# Designing an antibody Fv against a Muldoonvirus glutaredoxin

This site on a Muldoonvirus glutaredoxin posed a mixed chemical problem. A loop presented hydrophobic side chains among backbone groups needing hydrogen-bond partners, while the neighboring helix carried positively charged arginines. An antibody Fv had to accommodate both.

All structures and effects on binding were computed, and none was measured.

Target: MIKVYGLPKRVENCYACKRTRQVLDALGVEYKYHEIYEMAGVISWKPGMRAVMQEARAVHGHSSVPLVYSGDTYVGGLRKLLEHLESLGYDTDI

Starting design: VH: EVQLVESGPSLVKPSQTLSLTCSVTGDSITDDIWNWIRKFPGNKLEFMGYIFPPEIILYKPSLKSRISITRDTSKNQYFLQLNSVTAEDTATYYCARISFDDDGRDTGMDYWGQGTSVTVSS VL: DIQMTQTTSSLSASLGDGITISCRASQDVGIYLNWYQQKPDGTVKLLIYYASNLQSGVPSRFSGSGSGTDYSLTISNLEQEDIATYFCQQMTYRSVTFGGGTKLEIK

Folding the sequences together gives this model.
């Protein structure tokens, strides 16, 4: 199960987050998209998401979105996800 | 403990670009929401925009065509550029932080710089 | 855009008095309303966020109330240090606007 952590879909400020969903949808790869913020006030963290992003920074040096895991295994951002999918036999040139 | 300090020119000629720096100590600029506000003669405050690293930037719509907010994380600084200034841009410019409480909710602007006065004149 | 109105631009009060400062929004801003103090030296402090939450380090004699379009800042037991201008502010993802300010003087 691919887990993707990214910006709220309605904000659409993150090309890489959007492209990640587009590629996974087009390839038929099952995934869950976790929005890390909600638009309450200016911006507020969704429960548990601040801890997820802090751990990724501390353990993997990952400070950006999207943040991608395969199960519990760290994958990275969009580029690393494409490499991961290609290693599994998917054609990511879409 | 958190401190914000505005710096830049006090006098800018019309049609030029105003460039200001906010230097931050006591917090990492990668962690919170960083704002620019100005106060006009007559004491009216105007929000100009914010940057929330890494990807979220908001500008006041009336300024959108001529404003840019950027950052340099290695210096722990963020910046304001305001293009094509006129006398109406004469103001005191403030930088300010919005942080998060223990529940992850954003706060108000909890720390402000002292402000830097900018005059736009020939 | 959302306009914030503080109809009283100046107030005079005596030490030890209680006062209320009003703020009205041009549309419903819910709980997303903050209050600031700017002292004569220019120093700005956050007093209240989300309409009624007291910021850490702010004396309990400050309180905020209201919802929808009508908001109030109440200061009890006025002290000399409370001489300042008070601003309300609505703050949302797409819009941040300030009221015109209310200057408090101690007579």
């Amino acid at each position: 199960m691919i887990k993707v952590y990214g910006l709220p879909k309605r904000v659409e400020n993150c090309y890489a987050c959007k492209r990640t969903r587009q590629v996974l949808d087009a390839l038929g790869v099952e995934y869950k998209y976790h929005e890390i913020y909600e638009m309450a006030g200016v911006i507020s963290w969704k429960p548990g998401m601040r801890a997820v992003m802090q751990e990724a920074r501390a353990v993997h040096g990952h400070s950006s979105v999207p943040l991608v895991y395969s199960g519990d295994t760290y994958v990275g951002g969009l580029r690393k996800l494409l490499e991961h999918l290609e290693s599994l036999g998917y054609d990511t040139d879409i | 403990e958190v401190q914000l300090v505005e710096s830049g020119p006090s006098l800018v000629k019309p049609s030029q670009t105003l460039s200001l720096t906010c230097s931050v100590t006591g917090d990492s600029i990668t962690d919170d929401i960083w704002n620019w506000i100005r106060k006009f003669p007559g004491n009216k405050l105007e929000f100009m925009g914010y940057i929330f690293p890494p990807e979220i930037i908001l500008y006041k719509p009336s300024l959108k065509s001529r404003i840019s907010i950027t950052r340099d994380t290695s210096k722990n600084q963020y910046f304001l550029q305001l293009n094509s200034v006129t006398a109406e841009d004469t103001a005191t410019y403030y930088c300010a932080r919005i942080s998060f409480d223990d529940d992850g909710r954003d706060t108000g602007m909890d720390y402000w710089g002292q402000g830097t006065s900018v005059t736009v004149s020939s | 855009d959302i306009q914030m109105t503080q109809t009283t631009s100046s107030l005079s009060a005596s030490l030890g008095d209680g006062i209320t400062i009003s703020c009205r929004a041009s549309q419903d801003v819910g709980i997303y309303l903050n209050w600031y103090q700017q002292k004569p030296d220019g120093t700005v402090k956050l007093l209240i966020y989300y309409a009624s939450n007291l910021q850490s380090g702010v004396p309990s004699r400050f309180s905020g109330s209201g919802s929808g379009t009508d908001y109030s800042l109440t200061i009890s037991n006025l002290e000399q240090e409370d001489i300042a201008t008070y601003f309300c502010q609505q703050m949302t993802y797409r819009s941040v606007t300030f009221g015109g300010g209310t200057k408090l003087e101690i007579k």

Numbering is sequential along each chain. Binder residues carry a VH or VL label, and unlabeled residues belong to the target. Each variant was built on, and compared with, the incumbent, the best design up to that point.

## VH I to V at position 98

This substitution was predicted to be deleterious. The isoleucine in CDR-H3 had only grazed V42, and the shorter valine made no steady contact. VH Y50 also left V42, suggesting that the extra carbon supported nearby packing.

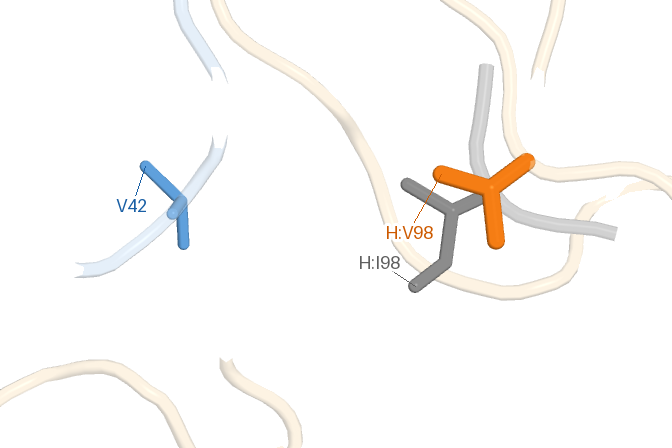
VH I to V at position 98 near V42, with the old side chain gray, the new one orange and target residues blue. Here and below, any dashes link polar atoms that lie close in one sampled model; the text counts only contacts that most of the models share.

## VH D to S at position 106; VL T to W at position 92

The pair was neutral in the prediction. In CDR-H3, aspartate had lain along G41 to I43, hydrogen-bonding to the V42 and I43 backbone; serine bonded to G41 and S44. In CDR-L3, tryptophan reached A40, but VL Y93 lost its backbone bond to G41. Gains and losses may have canceled.

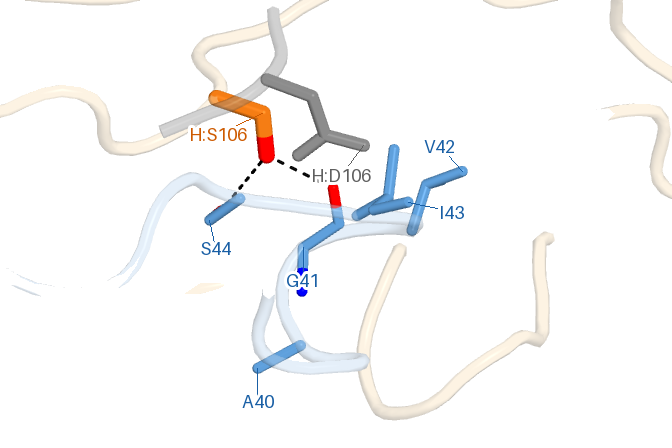
VH D to S at position 106 beside A40 to S44.

## VH I to V at position 56 and D to S at position 106

This variant came out ahead in the prediction and became the incumbent. Valine in CDR-H2 kept L7 and Y37 but released I43, which VH I33 now touched. Serine retained a hydrogen bond to the I43 backbone. Removing a charge from this largely nonpolar loop may have helped, though neither substitution was tested alone.

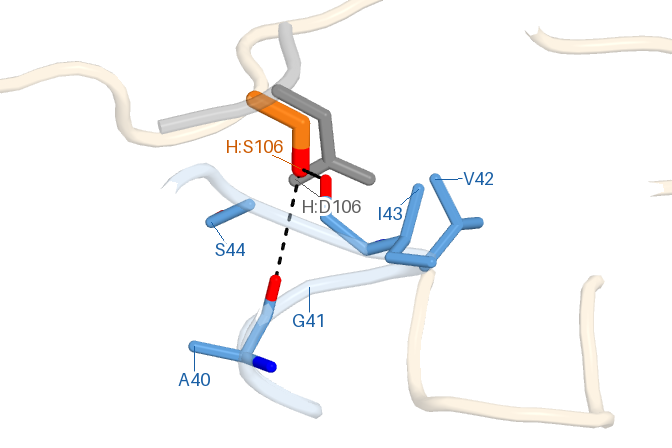
VH D to S at position 106 beside A40 to S44.

## VH I to F at position 33; VL Y to V at position 32 and T to S at position 92

These substitutions scored below the incumbent. Phenylalanine in CDR-H1 lost isoleucine's contact with I43, valine in CDR-L1 touched V42 as well as G41, and serine made no steady contact. The pose shifted and VH F52 also left I43, so the cause could not be localized.

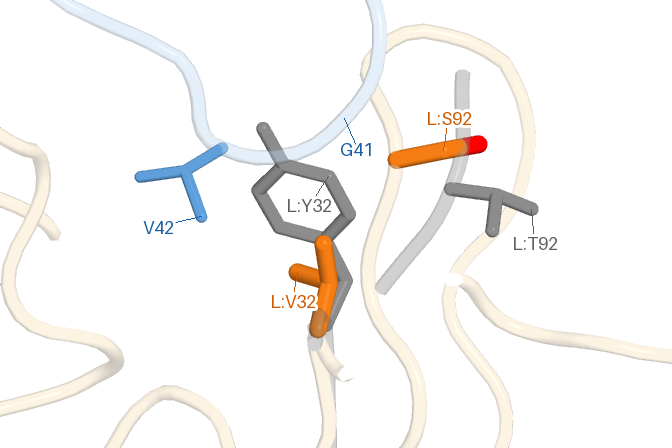
VL Y to V at position 32 and T to S at position 92 near G41 and V42, with the old binder laid onto the new pose.

## VH I to F at position 33 and S to G at position 106

The prediction put this pair far behind. Phenylalanine touched Y37 as well as I43, while glycine bonded to I43 only through its backbone. Losing the serine hydroxyl and loosening CDR-H3 may have been costly, but the bulkier ring could also have contributed.

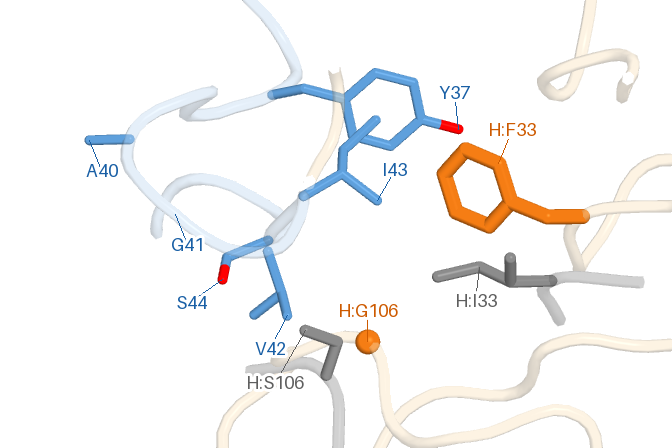
VH S to G at position 106 and I to F at position 33, with Y37 and A40 to S44.

## VL T to S at position 92

The predicted effect was neutral. Both residues merely brushed G41 and V42, so the threonine methyl appeared dispensable.

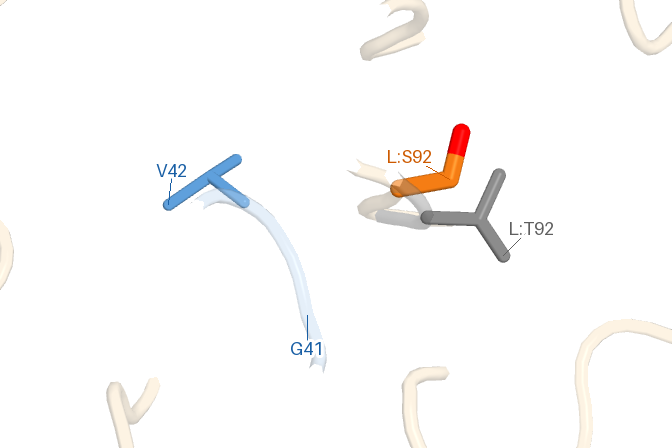
VL T to S at position 92 near G41 and V42.

## VH I to F at position 33; VL R to N at position 94

This variant fell behind in the prediction. Phenylalanine kept the I43 contact, and asparagine gave up only a faint approach to R10. The contacts did not explain the decline, although every variant with VH F33 had fared poorly.

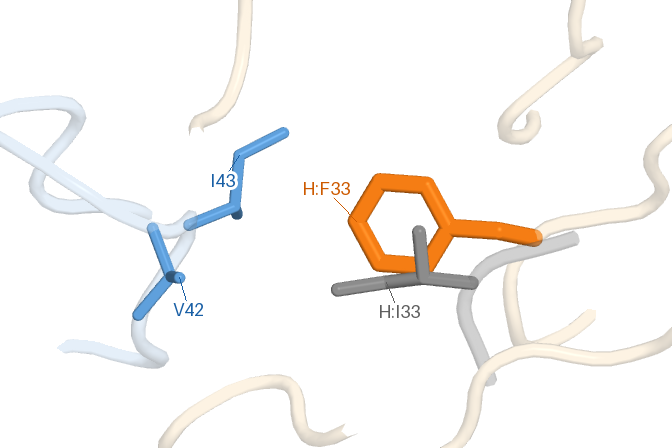
VH I to F at position 33 near V42 and I43.

## VH D to Y at position 31 and R to L at position 105; VL Y to R at position 93

The combination was predicted to be strongly deleterious. Tyrosine in CDR-H1 traded the salt bridge with R57 for a hydrogen bond and packing, while leucine remained peripheral. The new VL arginine held M39 and G41 but came close to R10. Lost attraction and added repulsion were both plausible costs.

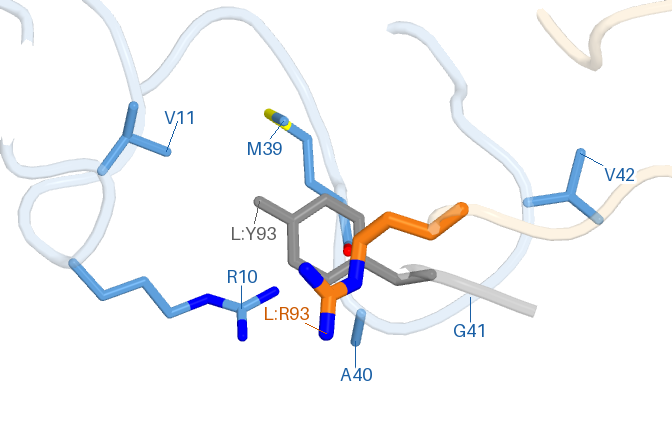
VL Y to R at position 93, with R10, V11 and M39 to V42.

## VH Y to K at position 50 and F to S at position 52; VL Y to Q at position 93

This variant scored below the incumbent. The two CDR-H2 rings had covered I43, with VH F52 also meeting Y37 and W45; their polar replacements hardly reached the target. Glutamine preserved the M39 and G41 contacts, pointing to lost hydrophobic cover in VH as the likelier cause.

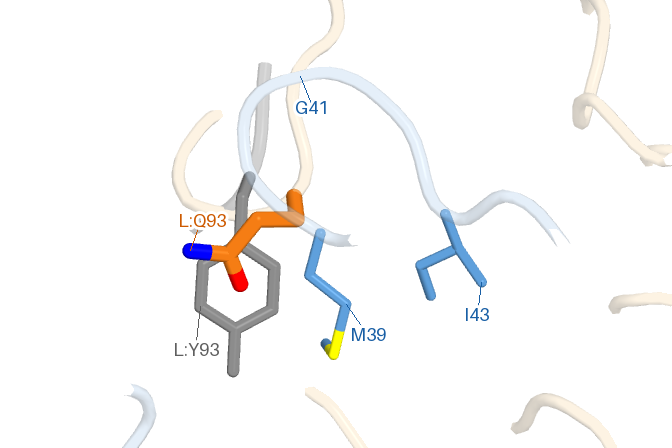
VL Y to Q at position 93 near M39, G41 and I43, with the old binder laid onto the new pose.

## VH F to V at position 100; VL M to F at position 91

The pair came out behind in the prediction. VH F100 had rested against I43 and W45, and valine was apparently too short to replace it. The new VL ring made firmer contact with V42 than methionine had, without rescuing the variant.

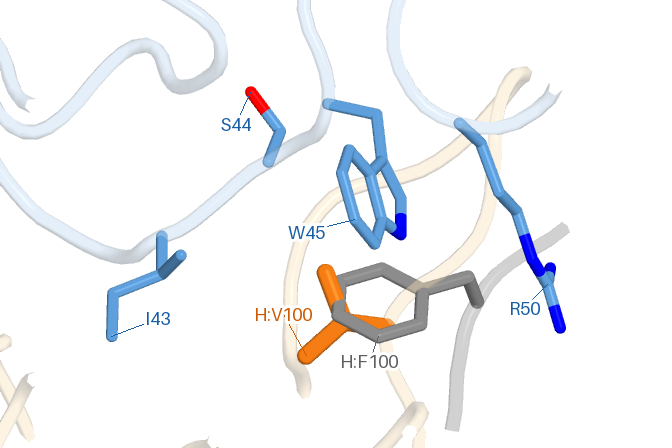
VH F to V at position 100, with I43, S44, W45 and R50.

## VH F to S at position 100; VL V to I at position 96

These substitutions scored far below the incumbent. Small, polar serine likewise gave up the packing against I43 and W45. Neither residue at VL position 96 made steady target contact, so the missing ring was the probable cause.

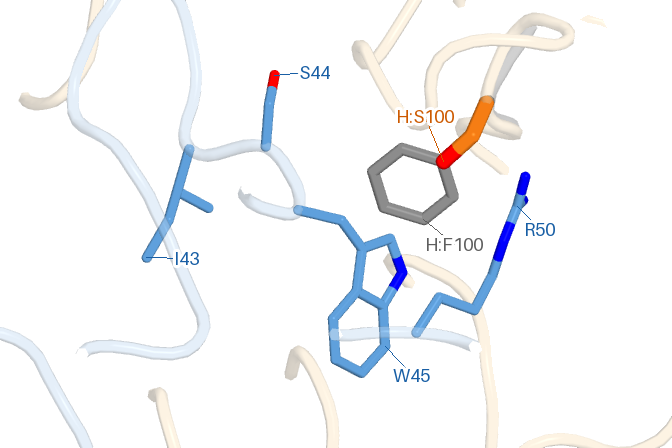
VH F to S at position 100, with I43, S44, W45 and R50.

## VL T to V at position 92

The prediction was essentially unchanged. Valine skimmed A40 and G41 much as threonine had skimmed G41 and V42, suggesting that the hydroxyl mattered little too.

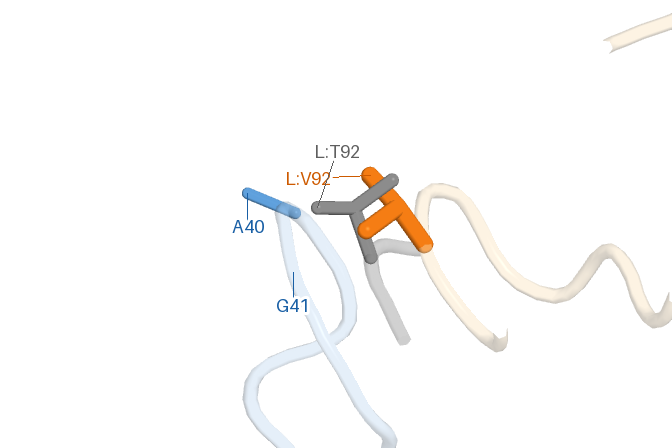
VL T to V at position 92 near A40 and G41.

## VH E to G at position 55 and L to F at position 58; VL Y to W at position 93

This variant was predicted to be strongly beneficial and became the incumbent. Tryptophan kept tyrosine's contacts with M39 and G41, extended to V11 and I43, and hydrogen-bonded to the M39 backbone. Glycine gave up glutamate's contacts with N13 and V65, and neither residue at VH position 58 made steady contact. The indole, offering a broad surface and a hydrogen-bond donor, was the most visible explanation, but changes in CDR-H2 shape could have contributed.

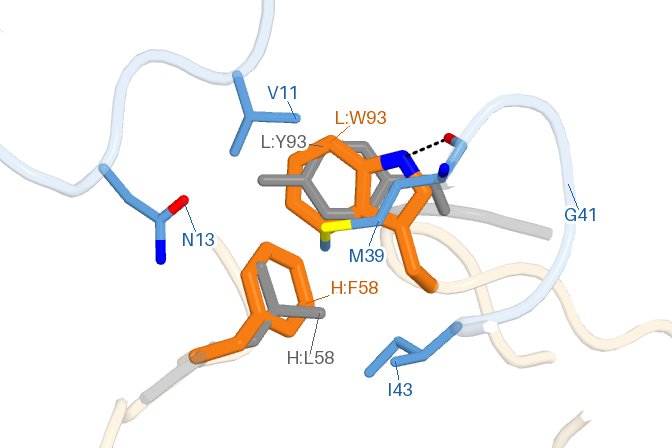
VL Y to W at position 93 and VH L to F at position 58, with V11, N13, M39, G41 and I43, the old binder laid onto the new pose.

## VH T to M at position 30 and D to E at position 31; VL T to V at position 92

Together these were predicted to be neutral. The longer glutamate kept the R57 salt bridge, added another to R50 and hydrogen-bonded to Q54. Methionine still touched R57 but lost threonine's hydrogen bonds to it, possibly offsetting the gain. Valine kept the G41 contact.

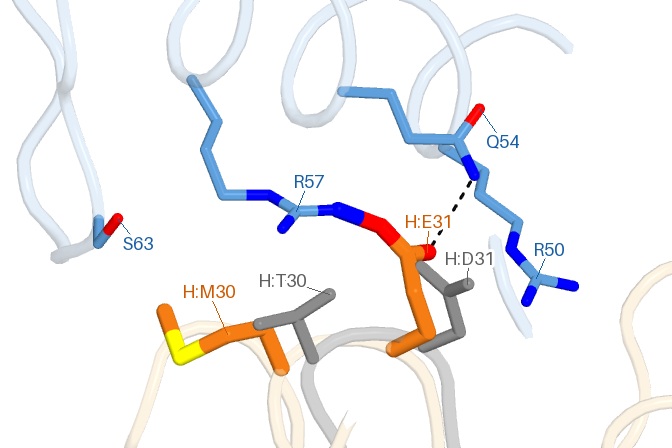
VH D to E at position 31 and T to M at position 30, with R50, Q54, R57 and S63.

## VH D to E at position 32 and S to D at position 106

The pair came out far behind in the prediction. Glutamate lost a slight contact with R50, and neighboring VH T30 and VH D31 lost hydrogen bonds to the helix. The restored aspartate bonded to the V42 and I43 backbone but had no positive partner. Disturbing CDR-H1 and partly burying a charge could each have hurt.

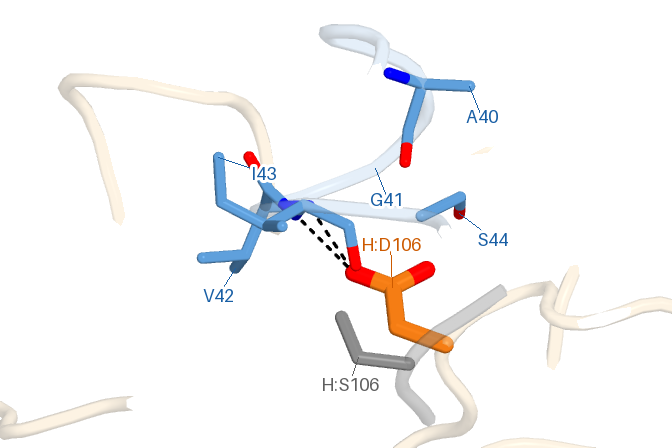
VH S to D at position 106 beside A40 to S44.

## VH F to L at position 52

This substitution scored above the incumbent and was carried forward. The ring had pressed against Y37, M39 and I43, whereas leucine only grazed L7, Y37 and I43. However, VH P54 gained contact with Y37 and a backbone hydrogen bond to V65. A smaller hydrophobic residue may have let CDR-H2 settle more favorably.

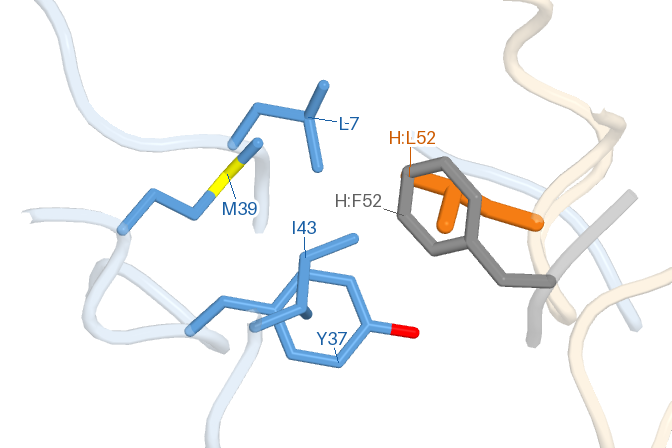
VH F to L at position 52, with L7, Y37, M39 and I43.

## VH V to I at position 56 and S to D at position 106

Restoring both starting residues was predicted to be deleterious. Isoleucine added V65 to valine's contacts with L7, N13 and C14, and aspartate spread across G41 to I43, but VH P54 lost its bond to V65. The result agreed with the earlier preference for valine and serine without separating their effects.

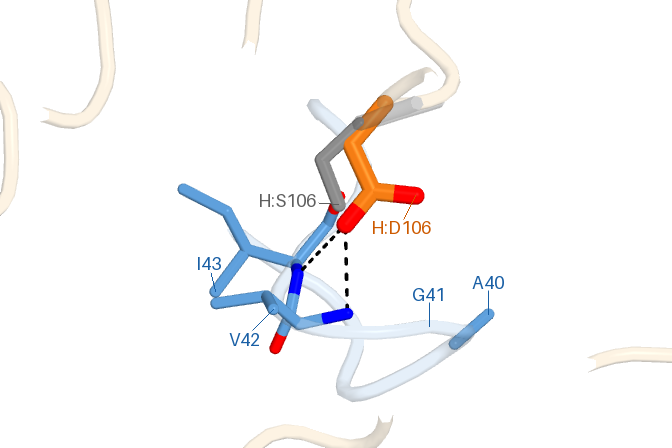
VH S to D at position 106 beside A40 to I43.

## VH T to W at position 30 and P to M at position 54

This variant finished behind in the prediction. Tryptophan lay against R57 and S63 without threonine's hydrogen bond to R57. Methionine reached M53 but lost proline's Y37 contact and backbone bond to V65. The added bulk apparently did not repay the lost bonds and loop rigidity.

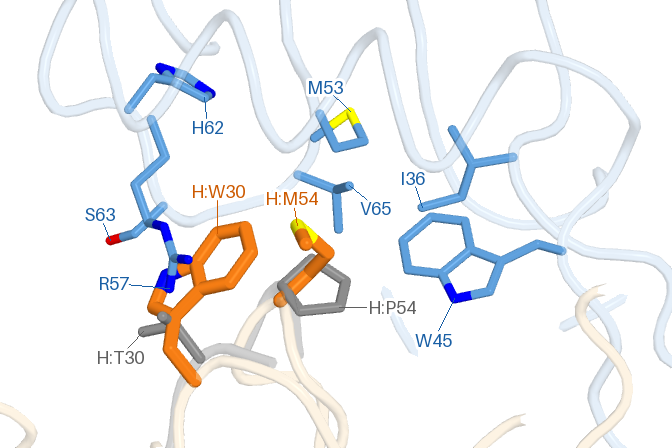
VH P to M at position 54 and T to W at position 30, with W45, M53, R57, S63 and V65.

## The resulting design

The best design carried VH L52, G55, V56, F58 and S106 together with VL W93. It scored far above the start, with a confidently predicted interface in which VH F58 now touched V11, N13 and M39.

Final design: VH: EVQLVESGPSLVKPSQTLSLTCSVTGDSITDDIWNWIRKFPGNKLEFMGYILPPGVIFYKPSLKSRISITRDTSKNQYFLQLNSVTAEDTATYYCARISFDDDGRSTGMDYWGQGTSVTVSS VL: DIQMTQTTSSLSASLGDGITISCRASQDVGIYLNWYQQKPDGTVKLLIYYASNLQSGVPSRFSGSGSGTDYSLTISNLEQEDIATYFCQQMTWRSVTFGGGTKLEIK

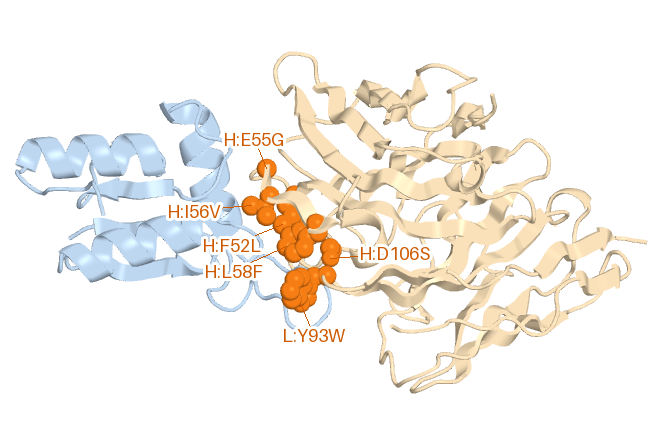
The final complex, with the target pale blue, the binder pale orange and side chains that differ from the start as orange spheres.

## What this target wants

The predictions favored hydrophobic cover around I43, with hydrogen bonds to the surrounding backbone. That meant an aromatic ring at VH 100 against I43 and W45, tryptophan at VL 93 across V11, M39 and I43, and small, neutral serine at VH 106. VH I33 and VH Y50 completed the cover, and VH G104 bonded to the W45 backbone. CDR-H2 did best with leucine at 52, proline at 54 and valine at 56, alongside glycine at 55 and phenylalanine at 58. Facing R57, the predictions favored an acid at VH 31 and a hydrogen-bonding residue at VH 30, while VL 92 tolerated threonine, serine or valine.

The predictions argued against shrinking VH 98 or VH 100, phenylalanine at VH 33, aspartate or glycine at VH 106, polar replacements for both VH 50 and VH 52, and positive charge near R10. Most of these preferences came from combined substitutions and remained inferences; only the VH 52 leucine, VH 98 and the serine and valine at VL 92 were tested alone.